# Substitutions in a nanobody against an archaeal Alba-like protein

The target was an archaeal DNA/RNA-binding protein Alba-like domain-containing protein.

Target sequence: MAEKKGNEKKENTKKKNKTSRPKRRFRINKKIEGKTGTIFIGHEDPFLYFPDMMSYFSRDEIEKVHLKARGKSISNAVNVAEQFKNRFSKEVKVEVKNVDIGTEEVPRKDRKGKIKMSFIDIMMTKLQDSESN

Starting nanobody, numbered sequentially: QVKLQESGGGLVQPGESLTLSCAVSVRLSDFYELGWYRQAPGKQREMVASIDSGGNIDYLDSVKGRFTVSRDNTKNTVKLQMNSLKPEDTAIYYCNAWDLDPDNIRPYWGQGTQVTVSS

Computed backbone of the complex, before any changes:
């Protein structure tokens, strides 16, 4: 019937649909509580999180930004933190201030009960250059 | 080459309105996120408003309810309607765009337009 992968006809030879011009299709899961911003890192390419990180670090009232991830997304959270820090140092200087890891229980999506998942919590702050002076 | 050019800044009195416009040299649908930042003397540049490719909008808390961001895809412009302006809104306002092409991940900035709200 209708092809789930239908689109070949439109591009017919396009081999870079996903890499040459990705479009954000879902909202990034994020929140602000008091002086803390939190961004939940999933499986998306790291660069999809950068605008939200720039926005949070560009608000005077935000003192801390947490990047949180579970399971397979933990590696991606590290990539997001480090790539943002290194790629955008001209716009904003940030540092990783704390990294917390552990295990938490989360509800199963398709049945009763909980499962244990590893997590990471990367806390980042703006560099307060004492000279910034 | 992507170019952003702001216009519409000026000197106004408290309570007045201004509309900022940002002309973009390419199609707006080429960007993942568009928005406005501002920088007051002695302060860091701060986000004011953003609109992403899915139409989600975010505002700095202190401007929420007074400022409205929008885009016009036919004219390739991003606008910021600023109502009920206050002296603390005085700043250089920058248009911002995020091109999230994996081969060239970068933010683009305009050169800025001055908004001054007299006391």
């Amino acid at each position: 019937m209708a092809e789930k992968k239908g689109n070949e006809k439109k591009e017919n030879t396009k081999k870079k649909n996903k890499t040459s011009r990705p479009k954000r299709r879902f909202r990034i899961n994020k929140k602000i509580e008091g002086k803390t911003g939190t961004i939940f890192i999933g499986h998306e390419d790291p660069f999809l999180y950068f605008p939200d990180m720039m926005s949070y670090f560009s608000r005077d009232e935000i003192e801390k930004v947490h990047l949180k991830a579970r399971g397979k997304s933990i590696s991606n959270a590290v990539n997001v933190a480090e790539q943002f820090k290194n790629r955008f140092s001209k716009e904003v200087k940030v540092e990783v201030k704390n990294v917390d890891i552990g295990t938490e229980e989360v509800p199963r999506k398709d049945r009763k009960g909980k499962i244990k998942m590893s997590f990471i919590d990367i806390m980042m702050t703006k560099l307060q250059d004492s000279e910034s002076n | 080459q992507v170019k952003l050019q702001e216009s519409g800044g000026g000197l106004v009195q408290p309570g007045e309105s201004l509309t900022l416009s940002c002309a973009v040299s390419v199609r707006l649908s080429d960007f993942y996120e568009l928005g406005w930042y501002r920088q007051a003397p002695g302060k860091q540049r701060e986000m004011v408003a953003s609109i992403d490719s899915g139409g989600n909008i975010d505002y700095l808390d202190s401007v929420k309810g007074r400022f409205t961001v929008s885009r016009d895809n036919t004219k390739n412009t991003v606008k910021l309607q600023m109502n009920s302006l206050k002296p603390e809104d005085t700043a250089i306002y920058y248009c911002n765009a995020w091109d999230l092409d994996p081969d060239n991940i970068r933010p683009y900035w305009g050169q800025g337009t001055q908004v001054t709200v007299s006391s």

All structures and binding outcomes here were computed, with no affinity measurements behind them.

## Y32F/D52Y/S53G/I105F

In the starting binder, Tyr32 lay against target Pro22, Arg24 and Leu48 and hydrogen-bonded to Arg24, which binder Asp52 and Ser53 only grazed. Binder Ile105 rested on target Phe47 and Phe50.

Predicted binding was reduced, and the starting design remained the parent sequence. The variant could not be placed reliably, so the cause was unclear, although Phe32 lacked tyrosine's hydrogen-bonding hydroxyl.

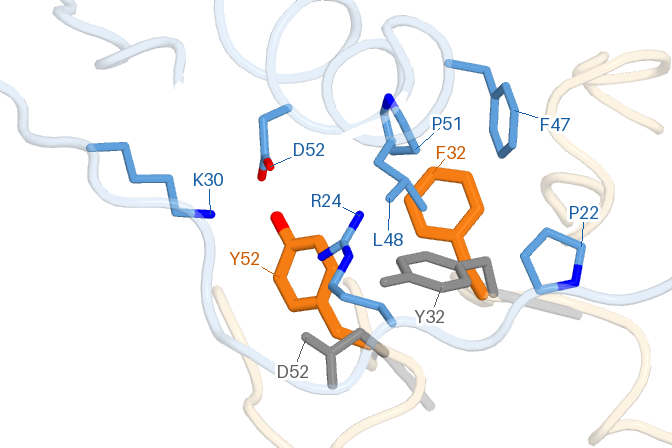
Y32F/D52Y overlaid on the parent pose, with old side chains gray, new ones orange and target residues, including Arg24, Leu48 and Asp52, blue. The close-ups each come from a single predicted structure, whose polar contacts are dashed; the text goes by what most predictions agree on, which may be fewer bonds.

## E33W/D101N/I105P/P107Q

Glu33 in CDR1 formed a salt bridge with target Arg24 but also sat near negatively charged target Asp52. In CDR3, Asp101 brushed target Ser20, Ile105 met target Phe47 and Phe50, and Pro107 met target Phe88 and Glu91.

This variant came out far ahead in the prediction and became the parent sequence. In a shifted pose, Trp33 lay on target Pro51, Pro105 on target Phe47, and Gln107 hydrogen-bonded to target Glu91. Asn101 grazed target Lys18. Trading a repelled carboxylate for an aromatic ring plausibly helped, though no substitution was isolated.

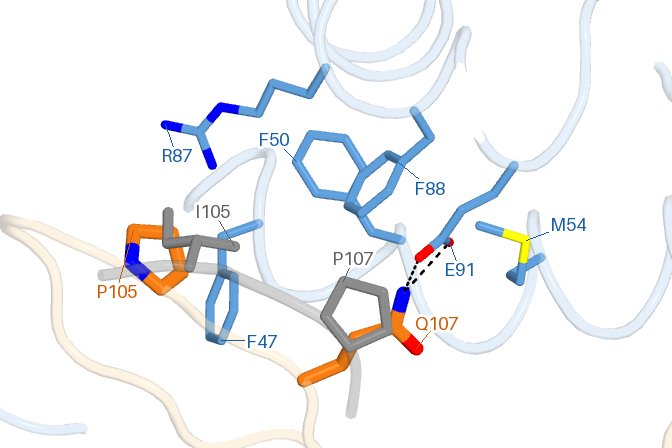
I105P/P107Q beside target Phe47, Phe50, Phe88 and Glu91.

## Y32F/S53G/W98F/D99N

Binder Tyr32 now leaned on target Phe26, which Ser53 just reached. In CDR3, Trp98 covered target Phe47, Phe50, Pro51, Met54 and Phe88, while Asp99 skimmed Phe47.

Predicted binding fell sharply, and the parent sequence was kept. Phe98 missed target Phe47, the other three positions had no stable contacts, and the shifted framework engaged target Asp60. The smaller ring may have covered the hydrophobic patch less well.

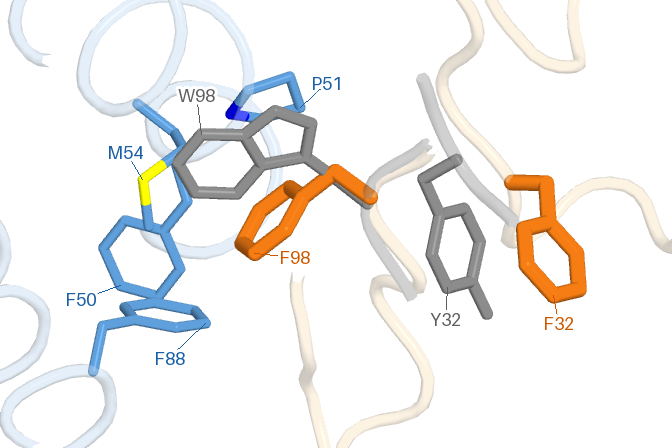
W98F/Y32F with target Phe50, Pro51, Met54 and Phe88, the parent overlaid on the new pose.

## Y32W/W33L/P105L

Binder Tyr32, Trp33 and Pro105 rested on target Phe26, Pro51 and Phe47, respectively.

The variant finished far behind in the prediction and was dropped. No dependable pose emerged. Reshaping three packing side chains together may have spoiled the fit.

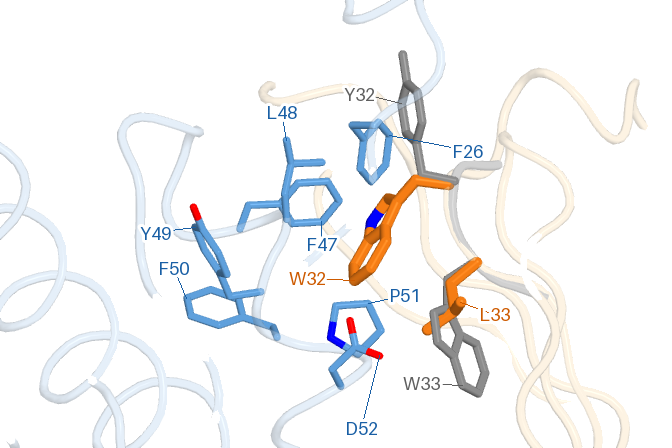
Y32W/W33L on the parent pose, near target Phe26, Phe47 and Pro51.

## D99N

Asp99 in CDR3 made only glancing contact with target Phe47.

Predicted binding improved, and Asn99 entered the parent sequence. It had no lasting target contact itself, but the pose moved, bringing framework Gln44 against target Asp60 and giving binder Arg45 a backbone hydrogen bond to target Ser58. Local contacts did not explain the gain; removing the charge may have altered how the loop sat. The same substitution had earlier been part of a losing combination.

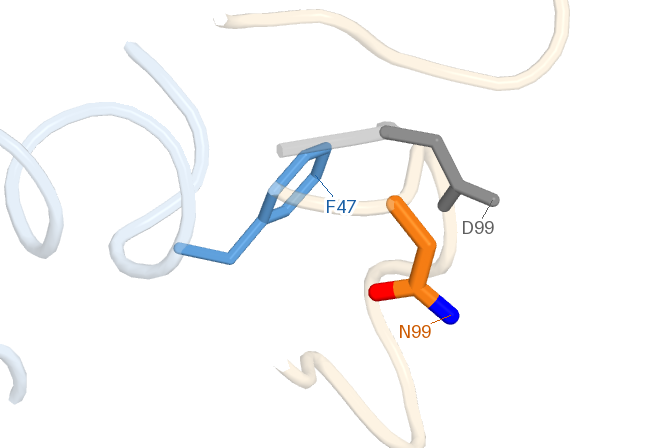
D99N beside target Phe47.

## I57T/N101D/P105I/Q107P

Ile57 in CDR2 made a backbone hydrogen bond to target Arg27. Binder Pro105 sat against target Phe47, Phe50 and Arg87, while Asn101 grazed target Phe47 and Gln107 grazed target Met54 and Glu91.

The prediction put this variant behind the parent sequence, which stayed. Thr57 and Asp101 had no steady partners. Ile105 still met target Phe47 and Arg87, and Pro107 lay on target Phe88 and Glu91. CDR2 lost contacts with target Arg27 as the pose shifted, perhaps outweighing gains elsewhere.

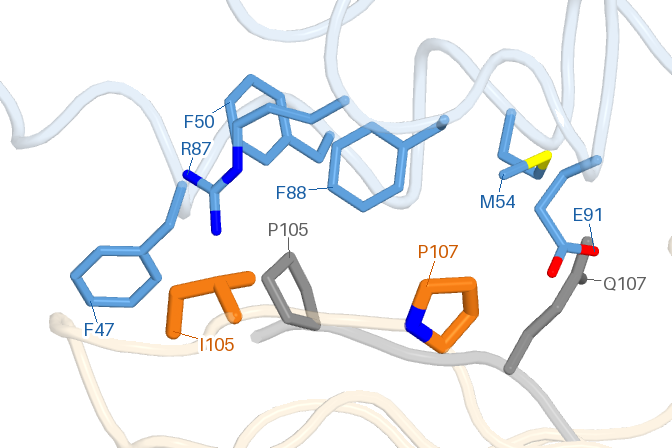
P105I/Q107P among target Phe47, Arg87, Phe88 and Glu91.

## F31I/I57T/N101D/P105I

Binder Phe31 had no regular partner. As before, Ile57 bonded to target Arg27, Asn101 brushed target Phe47, and Pro105 met target Phe47, Phe50 and Arg87.

Predicted binding was greatly reduced, and nothing was carried forward. Ile31 and Asp101 made no stable contact, Thr57 only skimmed target Arg27, and Ile105 lay against target Phe47 and Phe88. The three substitutions shared with the previous variant were suspects, but could not be separated.

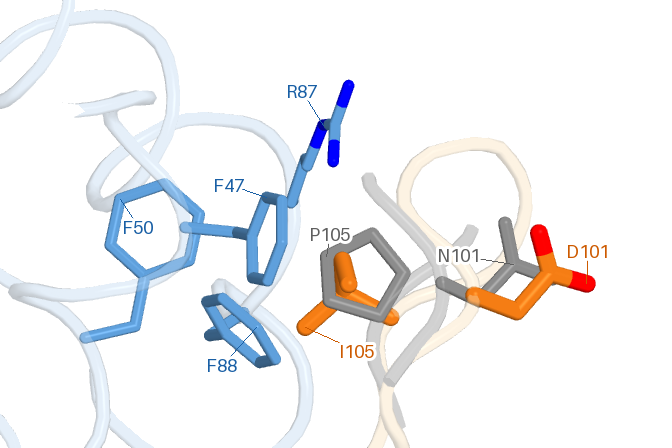
P105I/N101D with target Phe47, Phe50, Arg87 and Phe88.

## D52K

Binder Asp52, in CDR2, had no persistent target contact in the parent.

Reversing its charge reduced predicted binding, so aspartate was retained. Lys52 formed a salt bridge with target Asp52 but also approached target Lys30. With opposite target charges so close together, repulsion may have cost more than the new pair offered.

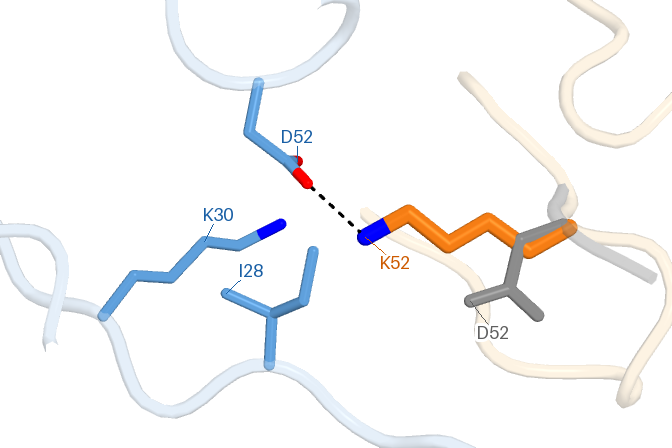
D52K near target Ile28, Lys30 and Asp52, the parent overlaid on the new pose.

## N56D/I57W/D58Y/P102H

Binder Asn56 and Ile57 both engaged target Arg27. Binder Asp58 formed salt bridges with target Arg27 and Lys30, close to target Asp52, and Pro102 rested on target Phe47.

The variant fell well behind in the prediction and was discarded. It had no trustworthy pose, but tyrosine could not have kept the salt bridges of Asp58, one possible cost.

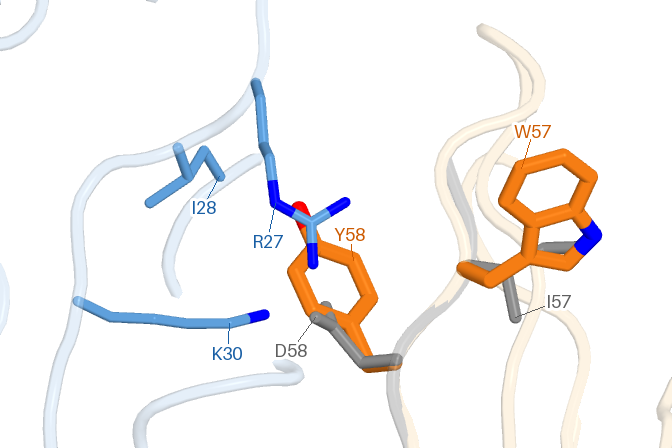
D58Y/I57W on the parent pose, beside target Arg27, Ile28 and Lys30.

## Y32K/S53R/P102A/P105S

Binder Tyr32 lay against target Phe47, Leu48 and Pro51 and hydrogen-bonded to the Phe47 backbone. Ser53 had no steady partner. Both binder prolines touched target Phe47, with Pro105 also reaching Phe50 and Arg87.

A large drop in predicted binding left the parent sequence in place. The binding geometry was unresolved. Stripping three rings from around target Phe47 may have hurt, as may adding positive charge near a basic target loop.

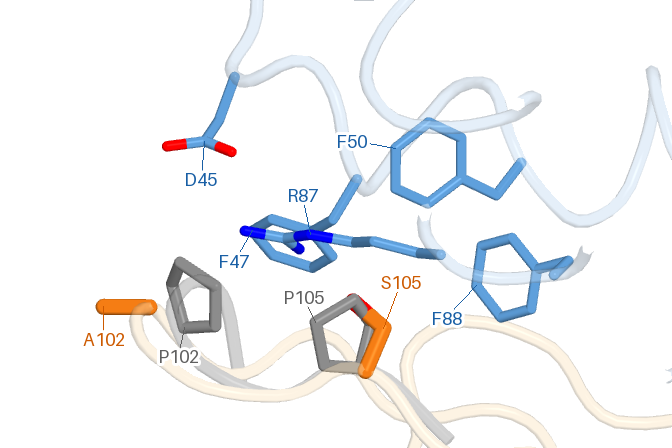
P105S/P102A on the parent pose, with target Phe47, Phe50 and Arg87.

## D30P/G55E/P102V

Neither Asp30 in CDR1 nor Gly55 in CDR2 contacted the target consistently, while Pro102 sat on target Phe47.

The variant came out ahead in the prediction and became the parent sequence. Glu55 formed a salt bridge with target Arg25, which Pro30 grazed, and Val102 brushed target Asp45 and Leu48. As the pose shifted, binder Tyr32 left target Phe47 and Leu48, while Trp33 gained contact with target Ser55 and a hydrogen bond to target Asp52. The new charge pair was a plausible contributor, untested alone.

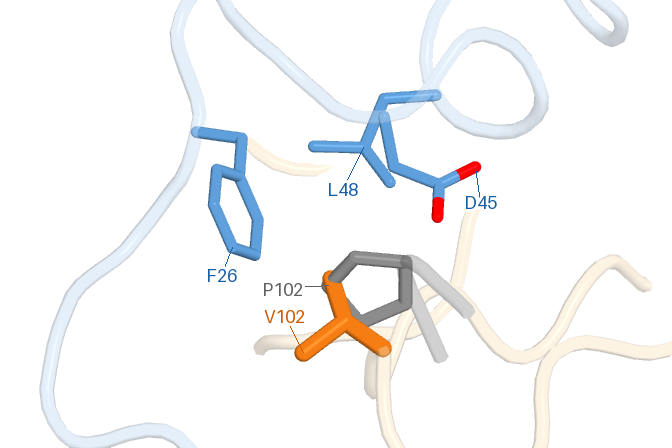
P102V near target Phe26, Asp45 and Leu48, the parent overlaid on the new pose.

## S53R/N56R/D58Y/V102R

Binder Ser53 hydrogen-bonded to the backbone of target Phe26, and Asp58 now paired with target Arg59. Asn56 lightly touched target Arg27, as Val102 did target Asp45 and Leu48.

Predicted binding was much reduced, and the variant was set aside. No reliable complex was obtained. Three added arginines and a lost acid probably suited this arginine-rich surface poorly.

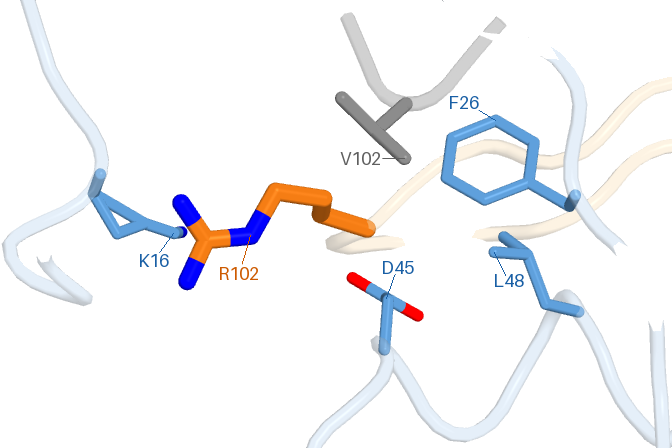
V102R on the parent pose, near target Lys16, Phe26, Asp45 and Leu48.

## P30I/G54Q/R106K

All three binder residues made marginal contacts: Pro30 with target Arg25, Gly54 with target Phe26 and Arg27, and Arg106 with target Phe47.

The parent sequence stayed, as this variant trailed far behind in the prediction. Its placement was uncertain, and contacts offered no explanation. Replacing proline and glycine may have changed the loop shapes.

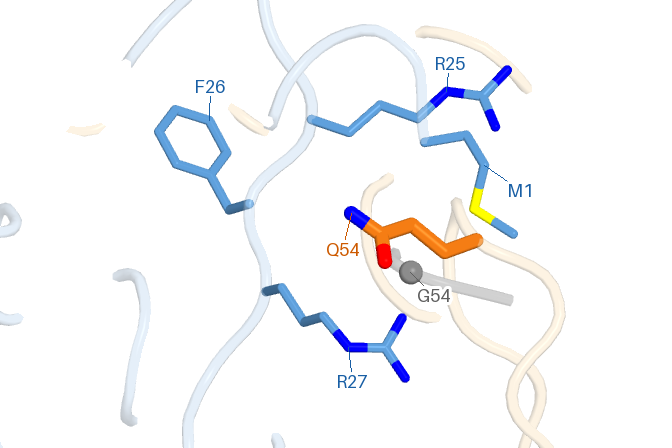
G54Q on the parent pose, beside target Arg25, Phe26 and Arg27.

## W33E/E55G/R106G/Q107P

Binder Trp33 lay on target Pro51 and Ser55 and hydrogen-bonded to target Asp52. Glu55 paired with target Arg25, Arg106 grazed target Phe47, and Gln107 hydrogen-bonded to target Glu91.

Predicted binding was reduced, and the substitutions were not kept. Glu33 still touched target Pro51 but faced the like charge of target Asp52. Gly55 lost the salt bridge, Gly106 skimmed target Phe88, and Pro107 lay against target Phe88 and Glu91 without the hydrogen bond. Poorer polar pairing was a likely cause.

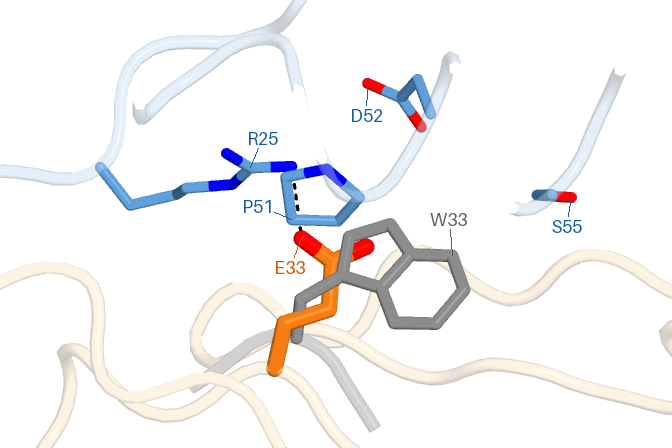
W33E with target Arg25, Pro51, Asp52 and Ser55.

## V102P

Val102 in CDR3 only just reached target Asp45 and Leu48.

With proline restored, predicted binding was essentially unchanged, and the parent sequence kept valine. Pro102 settled against target Phe26 to no evident benefit. This suggested that the earlier gain from D30P/G55E/P102V owed more to its other two substitutions.

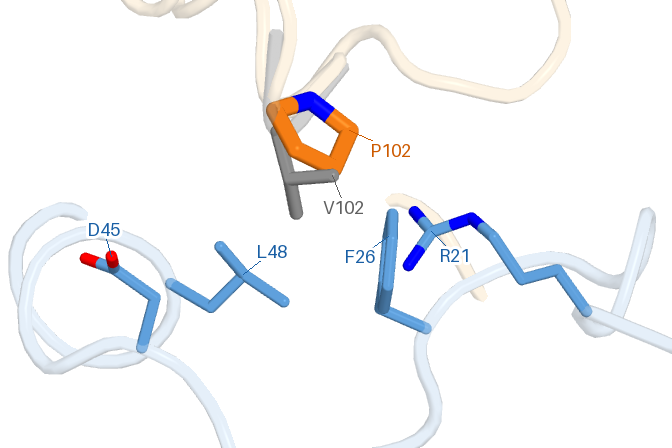
V102P near target Arg21, Phe26, Asp45 and Leu48.

## W33E/P105I/Q107P

Binder Trp33 engaged target Pro51, Asp52 and Ser55, Pro105 rested on target Phe47, and Gln107 bonded to target Glu91.

Returning all three to their starting identities put the variant far behind in the prediction, and it was rejected. Glu33 again sat near target Asp52, and Pro107 lacked the bond to target Glu91. Ile105 reached target Phe47, Phe50 and Arg87, but binder Trp98 and Leu100 both lost their packing on Phe47. Repulsion and poorer coverage of that ring may have acted together.

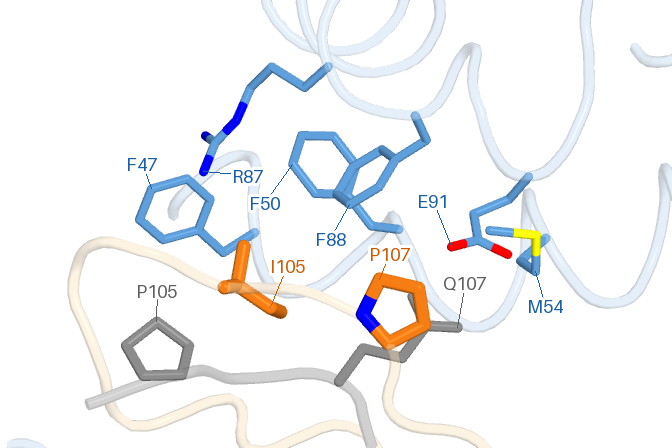
Q107P/P105I among target Phe47, Phe50, Arg87, Phe88 and Glu91.

## The best design and what the target favored

The best design carried D30P/E33W/G55E/D99N/D101N/P102V/I105P/P107Q. It came out far ahead of the start in the prediction, with a confidently modelled interface.

Its sequence: QVKLQESGGGLVQPGESLTLSCAVSVRLSPFYWLGWYRQAPGKQREMVASIDSGENIDYLDSVKGRFTVSRDNTKNTVKLQMNSLKPEDTAIYYCNAWNLNVDNPRQYWGQGTQVTVSS

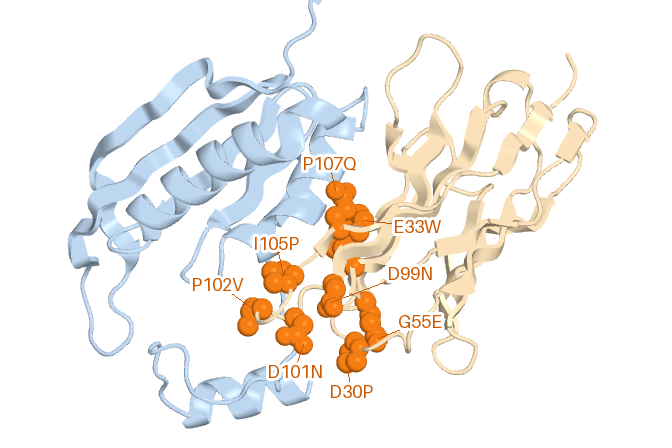
The whole complex, with the target pale blue, the binder pale orange and side chains that differ from the start as orange spheres.

The predictions favored hydrophobic cover for the target's helical patch of Phe47, Phe50, Pro51, Met54 and Phe88. Binder Trp98 spanned it, supported by Leu100 and Pro105. At its edges they favored hydrogen-bond donors facing acids: binder Trp33 at target Asp52, and Gln107 and Trp109 at target Glu91. Support for Trp33, Pro105 and Gln107 came only from combined substitutions.

They also favored an acidic CDR2, with binder Asp52, Glu55 and Asp58 pairing with target Lys30, Arg25 and Arg59, respectively. Framework Tyr37, Met47 and Asp61 extended the interface around target Ser58 and Arg59. Tested singly, asparagine was preferred to aspartate at binder position 99, while position 102 accepted valine or proline.

The predictions argued against lysine at binder position 52 and, less directly, against arginines in CDR2, glutamate at 33, tyrosine at 58, a smaller ring at 98, and replacing Pro105 or Gln107.